User: The target is an anti-sigma factor antagonist from Clostridia, or possibly one domain of it: MRLLHKKIGNTLVIRPEGELDMSVAEPFRQGVDQLLEQHPGCDLCLDLEAVSFIDSSGLGVILGRYKKLSATRLKMSICSPRPPVKRILELSGVMRIMPVYDSLEQLAQM

The starting binder is a nanobody: QVQLVESGGGLVQAEGSLRLSCLVSGDISSIYVLGWYRQAPGKQREFVARILFVDITEYADSVRGRFTISKDNSKKTLYLQMGSLQPEDTAVYYCRLEAYGSYWGQGTQVTVSS

Modelled complex:
Amino acid sequence: MRLLHKKIGNTLVIRPEGELDMSVAEPFRQGVDQLLEQHPGCDLCLDLEAVSFIDSSGLGVILGRYKKLSATRLKMSICSPRPPVKRILELSGVMRIMPVYDSLEQLAQM
Amino acid sequence: QVQLVESGGGLVQAEGSLRLSCLVSGDISSIYVLGWYRQAPGKQREFVARILFVDITEYADSVRGRFTISKDNSKKTLYLQMGSLQPEDTAVYYCRLEAYGSYWGQGTQVTVSS
């Protein structure tokens, strides 16, 4: 899976697109891990502006990356979730364990 | 479809313990919260405990410190370990899965005698 990405300070920003469901969960996980290996020591932000839907498989990838980064004292955040996705992040508890920003600009101001 | 089957209820004396199980089957791809509720005769169904997708647990004040919710994803099973049981804990206990809607089990009776 090819992922758009860029760095803002010491944060690797990855922007997946479409539906984060069972059909793409493993390629998505592998793509994120590859980028993290290419940028060691960076925090991670997932830019969800282009994500229309997420299910428990997609959430599992997010949580797995969160646990991986936390083990090495790196931080993870999310930015720009659309309203339906933001509600899922809230109900699932993801917003209780990592920052969720309304826009990428909020991340850049930190 | 999602199906929930509770087990482990029964009659127990005060200060006793029970472990409830809830076997989950079907398509769980959109499930975000797992929990237990209970309903005593003549009362409304009330929240007991839940575990969020990110493994955060929450408890009703009346059971905090006495009950423990857990799950085993490999067995697709939700558990409620109930300790220090009191007669006020007597109720039908229901397993609940929350997604875009709610799924409920048929319930298991727990009776705590004094």
């Amino acid at each position: 899976m090819r992922l758009l990405h860029k760095k803002i300070g010491n944060t690797l920003v990855i922007r997946p697109e479409g539906e984060l469901d069972m059909s793409v969960a493993e390629p998505f996980r592998q793509g994120v891990d590859q980028l993290l290996e290419q940028h060691p020591g960076c925090d991670l932000c997932l830019d969800l502006e282009a994500v229309s839907f997420i299910d428990s498989s997609g959430l599992g990838v997010i949580l797995g990356r969160y646990k991986k980064l936390s083990a090495t004292r790196l931080k993870m955040s999310i930015c720009s979730p659309r309203p339906p996705v933001k509600r899922i992040l809230e109900l699932s508890g993801v917003m209780r364990i990592m920052p969720v920003y309304d826009s990428l600009e909020q991340l850049a101001q930190m | 479809q999602v199906q929930l089957v509770e087990s482990g209820g029964g009659l127990v004396q005060a200060e006793g313990s029970l472990r409830l199980s809830c076997l989950v089957s079907g398509d769980i791809s959109s499930i975000y919260v797992l929990g237990w509720y209970r309903q005593a005769p003549g009362k409304q169904r009330e929240f007991v405990a839940r575990i969020l997708f990110v493994d955060i647990t929450e408890y009703a004040d009346s059971v905090r410190g006495r009950f423990t919710i857990s799950k085993d994803n490999s067995k697709k099973t939700l558990y409620l370990q109930m300790g220090s049981l009191q007669p006020e804990d007597t109720a039908v206990y229901y397993c609940r899965l929350e997604a875009y809607g709610s799924y409920w089990g048929q319930g298991t009776q727990v009776t705590v005698s004094s």

Where do they meet?

Advisor: The site combines helical target residues, including Ser56, Leu59, Gly60, Leu63, Ile88, Leu91, Ser92, Val94, Arg96 and Ile97, with loop residues Phe53, Ile54, Asp55 and Gly93. It is largely hydrophobic, with some polar and charged groups, and the nanobody reaches it with all three CDR loops. Numbering runs sequentially along each chain rather than following an antibody scheme, and both chains have a Phe53.

Every structure and outcome here is computed, not measured. Each step is compared with the parent sequence, the best design up to that point.

User: What does Ile28Met do in the binder's CDR1?

Advisor: The modelled interaction gets stronger, and Met28 joins the parent sequence. Both isoleucine and methionine only graze target Ser56, so the contacts don't explain the gain.

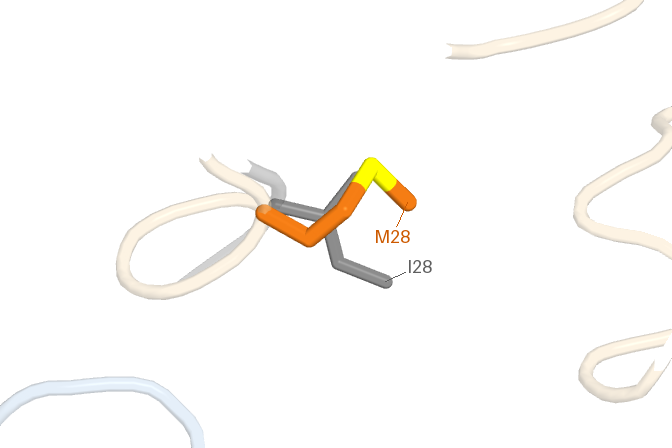
Ile28Met, with no target residue near enough to draw; close-ups show the old side chain in gray, the new one in orange and target residues in blue. In every panel, a dashed line is a polar contact in that particular model; the text follows the consensus of the predictions, so the two can differ.

User: What about Tyr32Asn/Ala99Asn, in CDR1 and CDR3?

Advisor: The predicted interaction is much weaker, so neither mutation is kept. In the parent, binder Tyr32 lies against target Asp55, Leu59 and Ile88 and hydrogen-bonds to the Ile54 backbone, while binder Ala99 just brushes target Leu91. The variant has no reliable pose. A small amide is probably a poor replacement for a ring on that hydrophobic surface, but the two effects can't be separated.

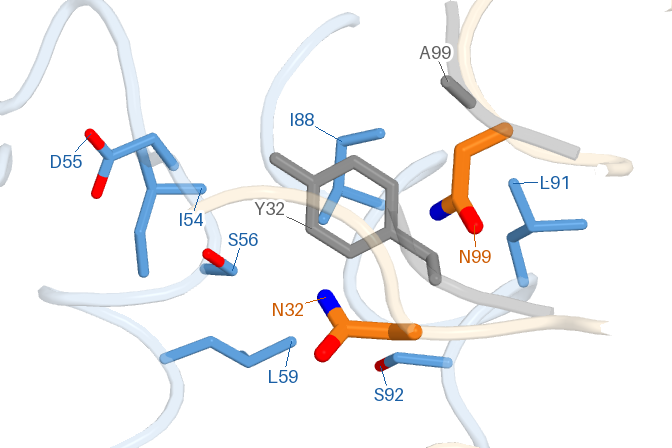
Tyr32Asn/Ala99Asn laid onto the parent's pose, near target Ile54, Leu59, Ile88 and Leu91.

User: And Tyr32His on its own?

Advisor: This also greatly weakens the modelled interaction, leaving no dependable pose, and Tyr32 stays. Histidine is aromatic, but its smaller, more polar ring probably covers target Leu59 and Ile88 less well.

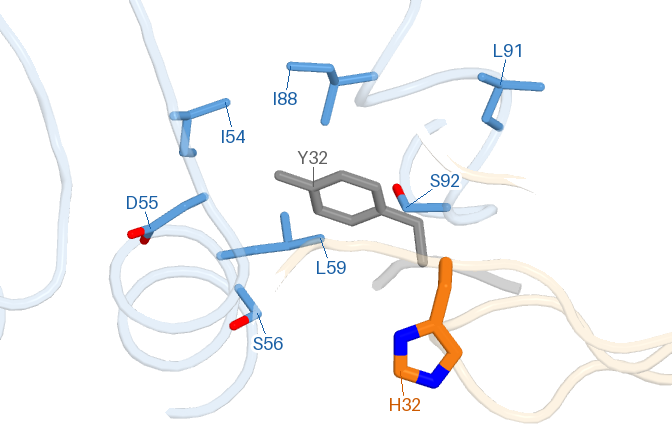
Tyr32His beside target Ile54, Asp55, Leu59 and Ile88.

User: How does Ile31Lys/Phe53Leu fare, in CDR1 and CDR2?

Advisor: Predicted binding falls sharply, and the pair is dropped. Binder Ile31 hardly meets target Ser56, whereas binder Phe53 rests on target Ser56, Leu59, Gly60, Leu63 and Ser92, with a backbone-to-backbone hydrogen bond to Ser92. The variant can't be placed with confidence. Losing the ring is a plausible cause, though the new charge could matter too.

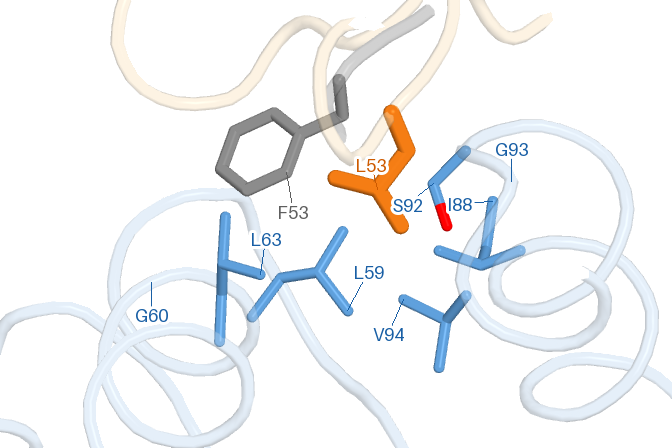
Phe53Leu laid onto the parent's pose, among target Leu59, Gly60, Leu63 and Ser92.

User: What happens with Tyr100Trp in CDR3?

Advisor: The modelled interaction gets weaker, so Tyr100 remains. Tryptophan still contacts target Phe53 and Ile88, but loses tyrosine's hydrogen bond to the target Ile54 backbone. Binder Phe53 and Val54 also lose contact with target Leu63, suggesting that the bulkier ring shifts how the nanobody sits.

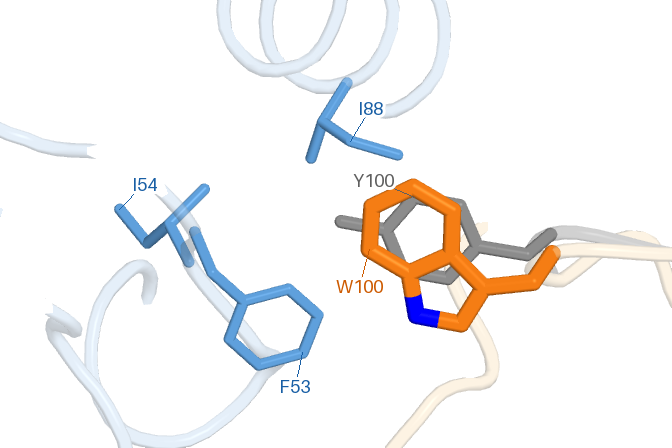
Tyr100Trp with target Phe53, Ile54 and Ile88.

User: What is the effect of Ile31Gln?

Advisor: It makes the predicted interaction far weaker, with no trustworthy pose, and is discarded. Binder Ile31 only skims target Ser56, so direct contacts don't account for this. The isoleucine may support the shape of CDR1.

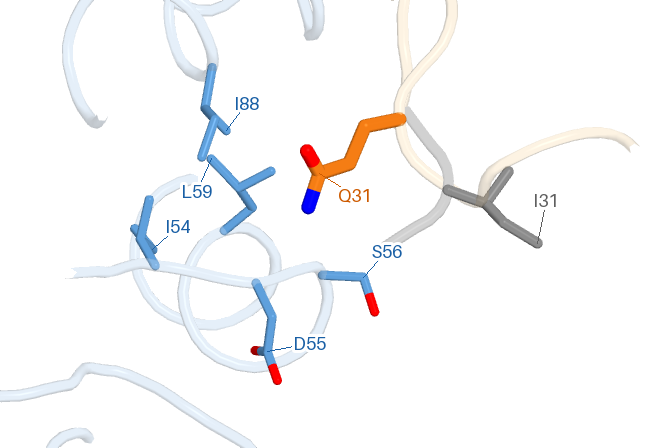
Ile31Gln near target Asp55, Ser56 and Leu59.

User: How about Leu52Val in CDR2?

Advisor: Modelled binding is much weaker, and the parent is unchanged. Binder Leu52 sits against target Ser92, while the valine variant has no well-defined pose. Valine is shorter and branches next to the backbone, which could cost reach or disturb the loop.

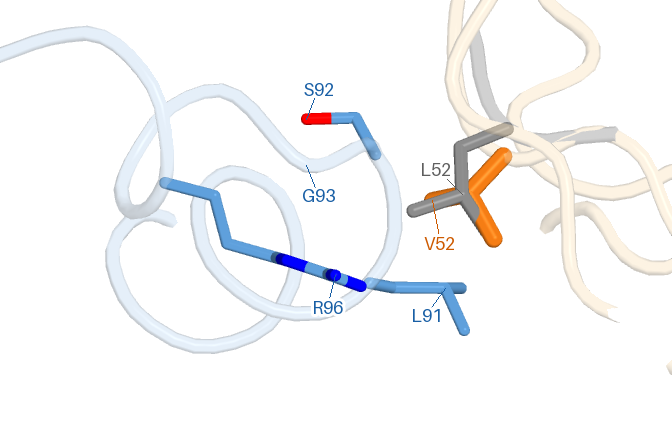
Leu52Val laid onto the parent's pose, near target Leu91, Ser92, Gly93 and Arg96.

User: And Leu52Ile?

Advisor: Again the predicted interaction weakens greatly and the pose is uncertain, so Leu52 stays. Isoleucine matches leucine in size but shares valine's early branch. Shape therefore seems to matter beside target Ser92, beyond simply being hydrophobic.

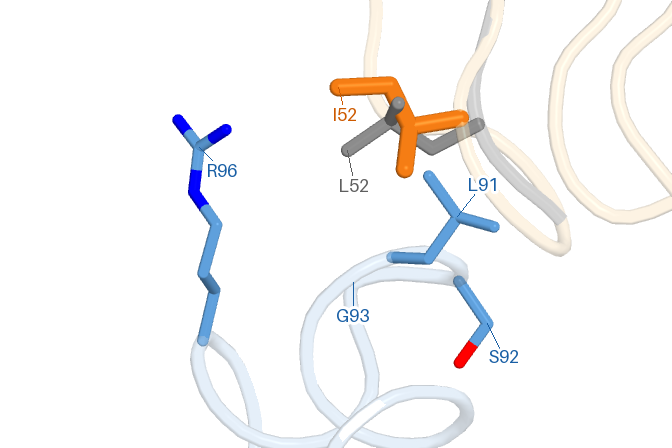
Leu52Ile laid onto the parent's pose, near target Leu91, Ser92, Gly93 and Arg96.

User: What does Phe53Leu do by itself?

Advisor: The modelled interaction becomes far weaker, and the mutation is rejected. No reliable pose survives, so this change is damaging even without Ile31Lys. Target Gly60 has no side chain, and a flat ring probably fills the space between target Leu59 and Leu63 better than leucine can.

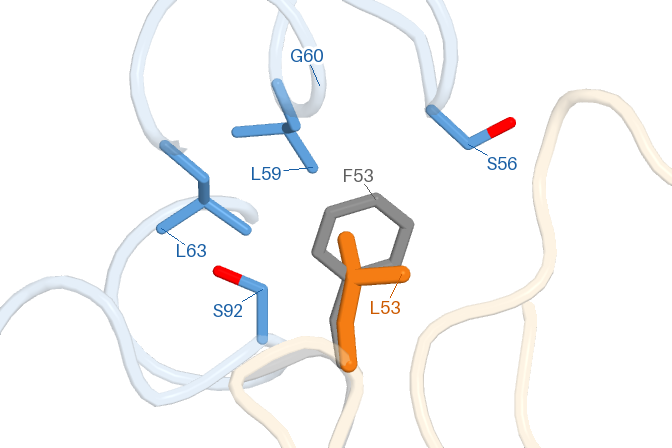
Phe53Leu with target Ser56, Leu59, Gly60, Leu63 and Ser92.

User: What comes of Tyr32Lys?

Advisor: A large loss in predicted binding, so Tyr32 is retained. The variant has no convincing pose. Lysine might in principle pair with target Asp55, but it likely brings a charge against target Leu59 and Ile88 while removing the ring that covers them.

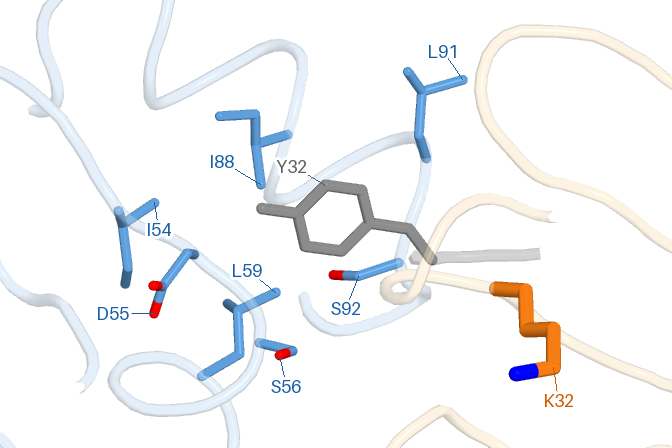
Tyr32Lys beside target Asp55, Leu59 and Ile88.

User: What about Ser30Met/Ala99Gly, in CDR1 and CDR3?

Advisor: The modelled interaction gets much stronger, and both mutations enter the parent sequence. Binder Ser30 only grazes target Ser56, whereas Met30 lies against target Phe53, a good partner for a flexible, sulfur-containing side chain. Binder Gly99 brushes target Leu91 just as alanine does, and binder Tyr32 gains a hydrogen bond to the target Ser56 backbone. The methionine contact is an appealing explanation, but glycine may also help by letting CDR3 adjust.

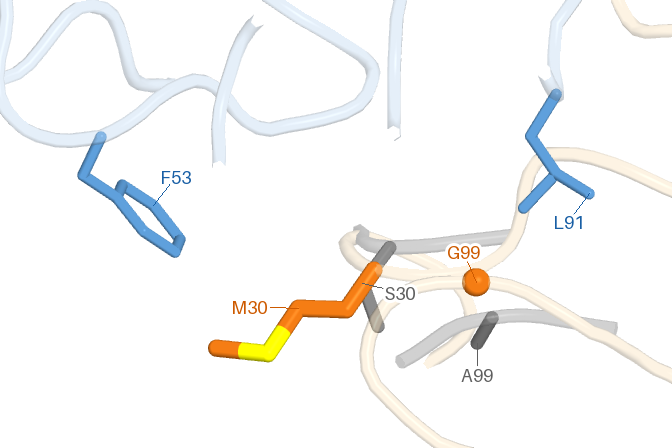
Ser30Met/Ala99Gly with target Phe53 and Leu91.

User: How does Phe53Trp compare with that parent?

Advisor: Its predicted interaction is weaker, so binder Phe53 stays. Tryptophan keeps the same target partners and the backbone bond to Ser92. However, binder Leu52, which in this parent contacts target Arg96, trades it for Gly93, and binder Val54 loses target Leu63. The larger ring seems to fit only by displacing its neighbors.

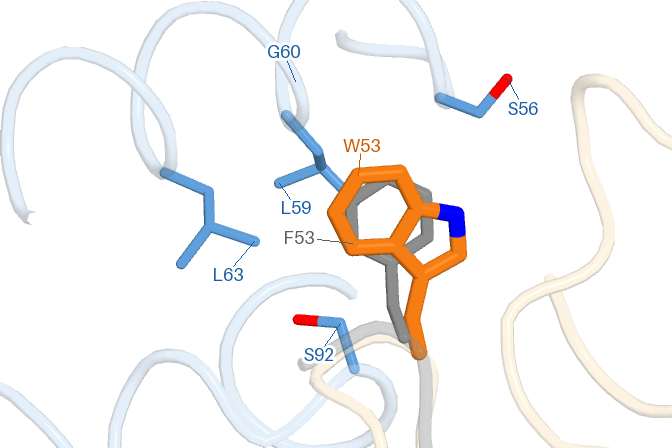
Phe53Trp with target Ser56, Leu59, Gly60, Leu63 and Ser92.

User: And Phe53Met/Gly99Asn?

Advisor: Modelled binding weakens greatly, and neither is carried forward. Binder Met53 keeps target Ser56, Leu59, Leu63 and Ser92, but loses Gly60 and the backbone bond to Ser92. Binder Asn99 makes no lasting contact. Elsewhere, binder Val33 leaves target Leu91, binder Tyr100 leaves target Phe53, and binder Tyr32 loses its bond to target Ser56, although binder Met28 gains a backbone bond to that serine. This fits a need for a ring at binder position 53, but Asn99 may share the blame.

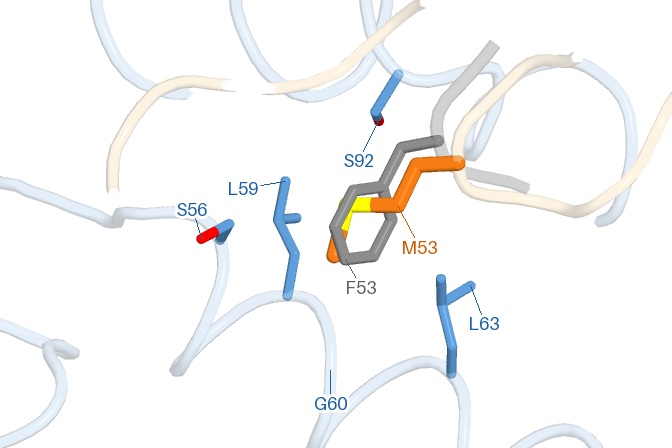
Phe53Met with target Ser56, Leu59, Gly60, Leu63 and Ser92.

User: What does Glu58Lys do in CDR2?

Advisor: It weakens the predicted interaction, and Glu58 is kept. Binder Glu58 forms a salt bridge with target Arg96, while lysine finds no stable partner, presumably because the like charges repel. Binder Tyr32 also loses its contact with target Asp55 and its bonds to the Ile54 and Ser56 backbones.

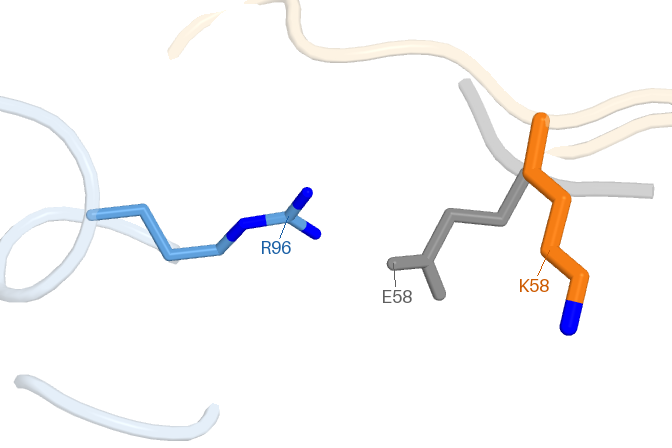
Glu58Lys with target Arg96.

User: How does Met30Ser/Ile31His turn out?

Advisor: The modelled interaction is weaker, so the parent stands. Going back to serine removes the contact with target Phe53, and binder His31, like isoleucine, only skims target Ser56. Binder Tyr32 loses its bond to the Ser56 backbone too. This is consistent with Met30 being useful, though the histidine keeps it from being a clean test.

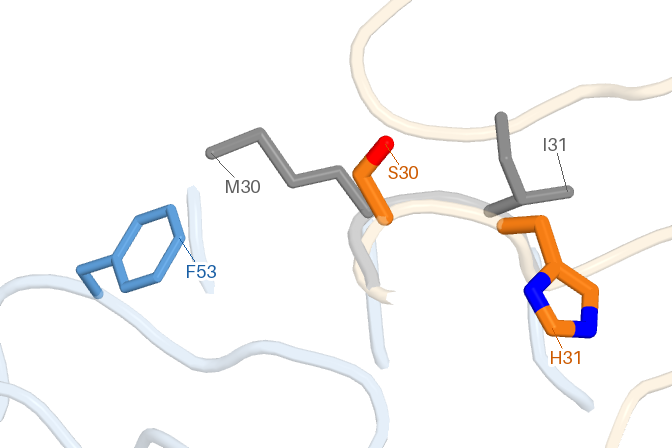
Met30Ser/Ile31His with target Phe53.

User: What about Tyr32Gly/Leu52Asn?

Advisor: Predicted binding drops steeply, with no credible pose, and both are discarded. In this parent, binder Tyr32 spans target Asp55, Ser56, Leu59, Ile88, Leu91 and Ser92, and binder Leu52 rests on target Arg96. Glycine removes the ring entirely and asparagine makes a hydrophobic position polar. Either could be enough.

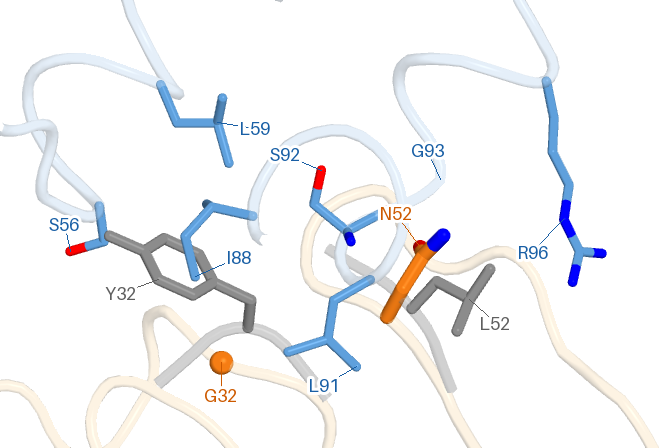
Tyr32Gly/Leu52Asn laid onto the parent's pose, near target Leu59, Ile88, Ser92 and Arg96.

User: What happens with Phe53Tyr?

Advisor: The modelled interaction gets weaker, and phenylalanine stays. Tyrosine keeps target Leu59, Leu63 and Ser92, including the backbone bond, and adds a hydrogen bond to the Ser56 backbone. But it no longer lies against Ser56 and Gly60, and binder Leu52 loses target Arg96. Accommodating the hydroxyl apparently costs more in fit than the new bond returns.

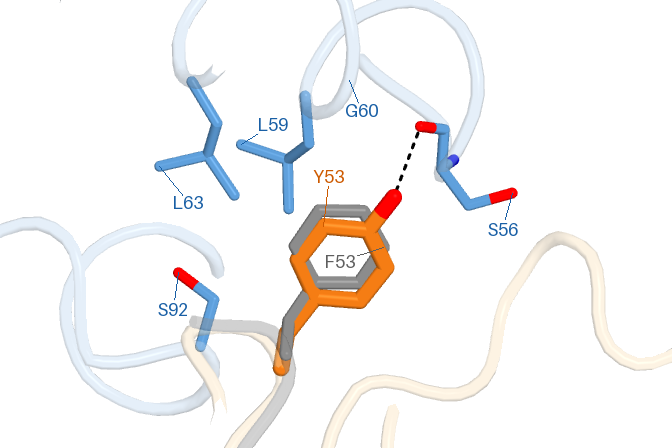
Phe53Tyr with target Ser56, Leu59, Gly60, Leu63 and Ser92.

User: And Val54His in CDR2?

Advisor: The predicted interaction is far weaker, so Val54 remains. Binder Val54 nestles among target Leu63, Ser92, Gly93, Val94 and Ile97, and forms a backbone-to-backbone bond with Ser92. With histidine the pose becomes unreliable, probably because a larger, polar ring suits this hydrophobic hollow poorly.

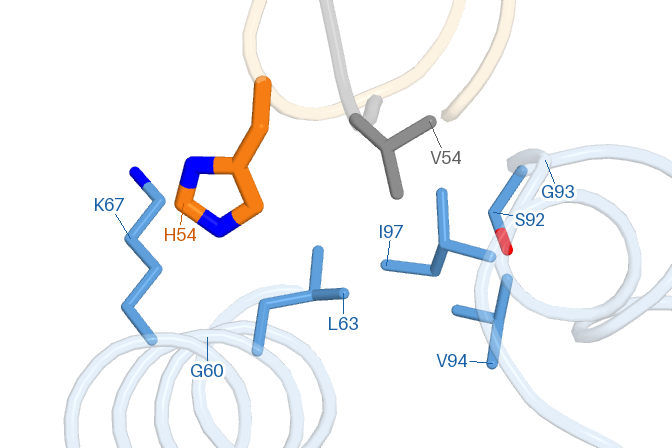
Val54His among target Leu63, Ser92, Gly93, Val94 and Ile97.

User: What does Tyr32Phe do?

Advisor: The modelled interaction becomes much stronger, and Phe32 enters the parent sequence. The ring still lies on target Asp55, Ser56, Leu59, Ile88 and Ser92, though the Leu91 contact and the hydrogen bonds to the Ile54 and Ser56 backbones are gone. No new partner explains the gain. Perhaps those bonds don't repay the cost of taking a hydroxyl out of water. Alongside the histidine and lysine results, this suggests that the hydrophobic ring is what counts.

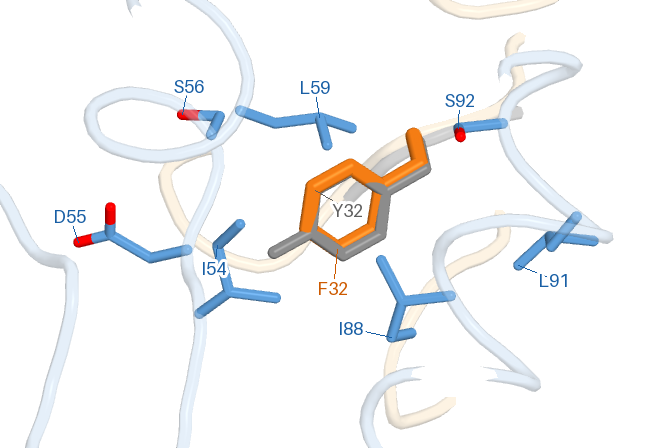
Tyr32Phe with target Ile54, Asp55, Ser56, Leu59, Ile88 and Ser92.

User: Which design is best overall?

Advisor: The one carrying Ile28Met/Ser30Met/Tyr32Phe/Ala99Gly. Its interface is confidently modelled, and its predicted interaction is much stronger than that of the starting nanobody.

Its sequence is: QVQLVESGGGLVQAEGSLRLSCLVSGDMSMIFVLGWYRQAPGKQREFVARILFVDITEYADSVRGRFTISKDNSKKTLYLQMGSLQPEDTAVYYCRLEGYGSYWGQGTQVTVSS

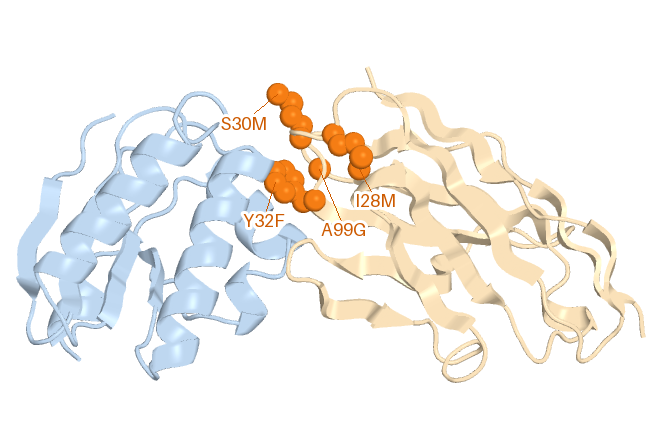
The whole final complex, with the target in pale blue, the binder in pale orange and side chains that differ from the start as orange spheres.

User: So what does this target want from a binder?

Advisor: The predictions favor closely fitting hydrophobic side chains, above all phenylalanine at binder positions 32 and 53. The first covers target Leu59 and Ile88, and the second lies across target Leu59, Gly60 and Leu63. Tyrosine does less well at both, despite its extra hydrogen bonds. In CDR2 they also favor leucine at 52, a compact valine at 54 facing target Val94 and Ile97, and glutamate at 58 opposite target Arg96. Backbone bonds from binder Phe53 and Val54 to target Ser92, and from binder Ser29 to target Ser56, complete that arrangement.

Around target Phe53, the models favor binder Tyr100, which also bonds to the target Ile54 backbone, and binder Met30, whose benefit is seen only together with Gly99. Binder Met28 and Ile31 are preferred although they make little contact.

The predictions argue against small or charged residues and histidine at binder position 32, non-aromatic replacements at 53, and tryptophan at 53 or 100. They also disfavor valine or isoleucine at 52, glutamine at 31, a bulky polar group at 54, and a positive charge facing target Arg96.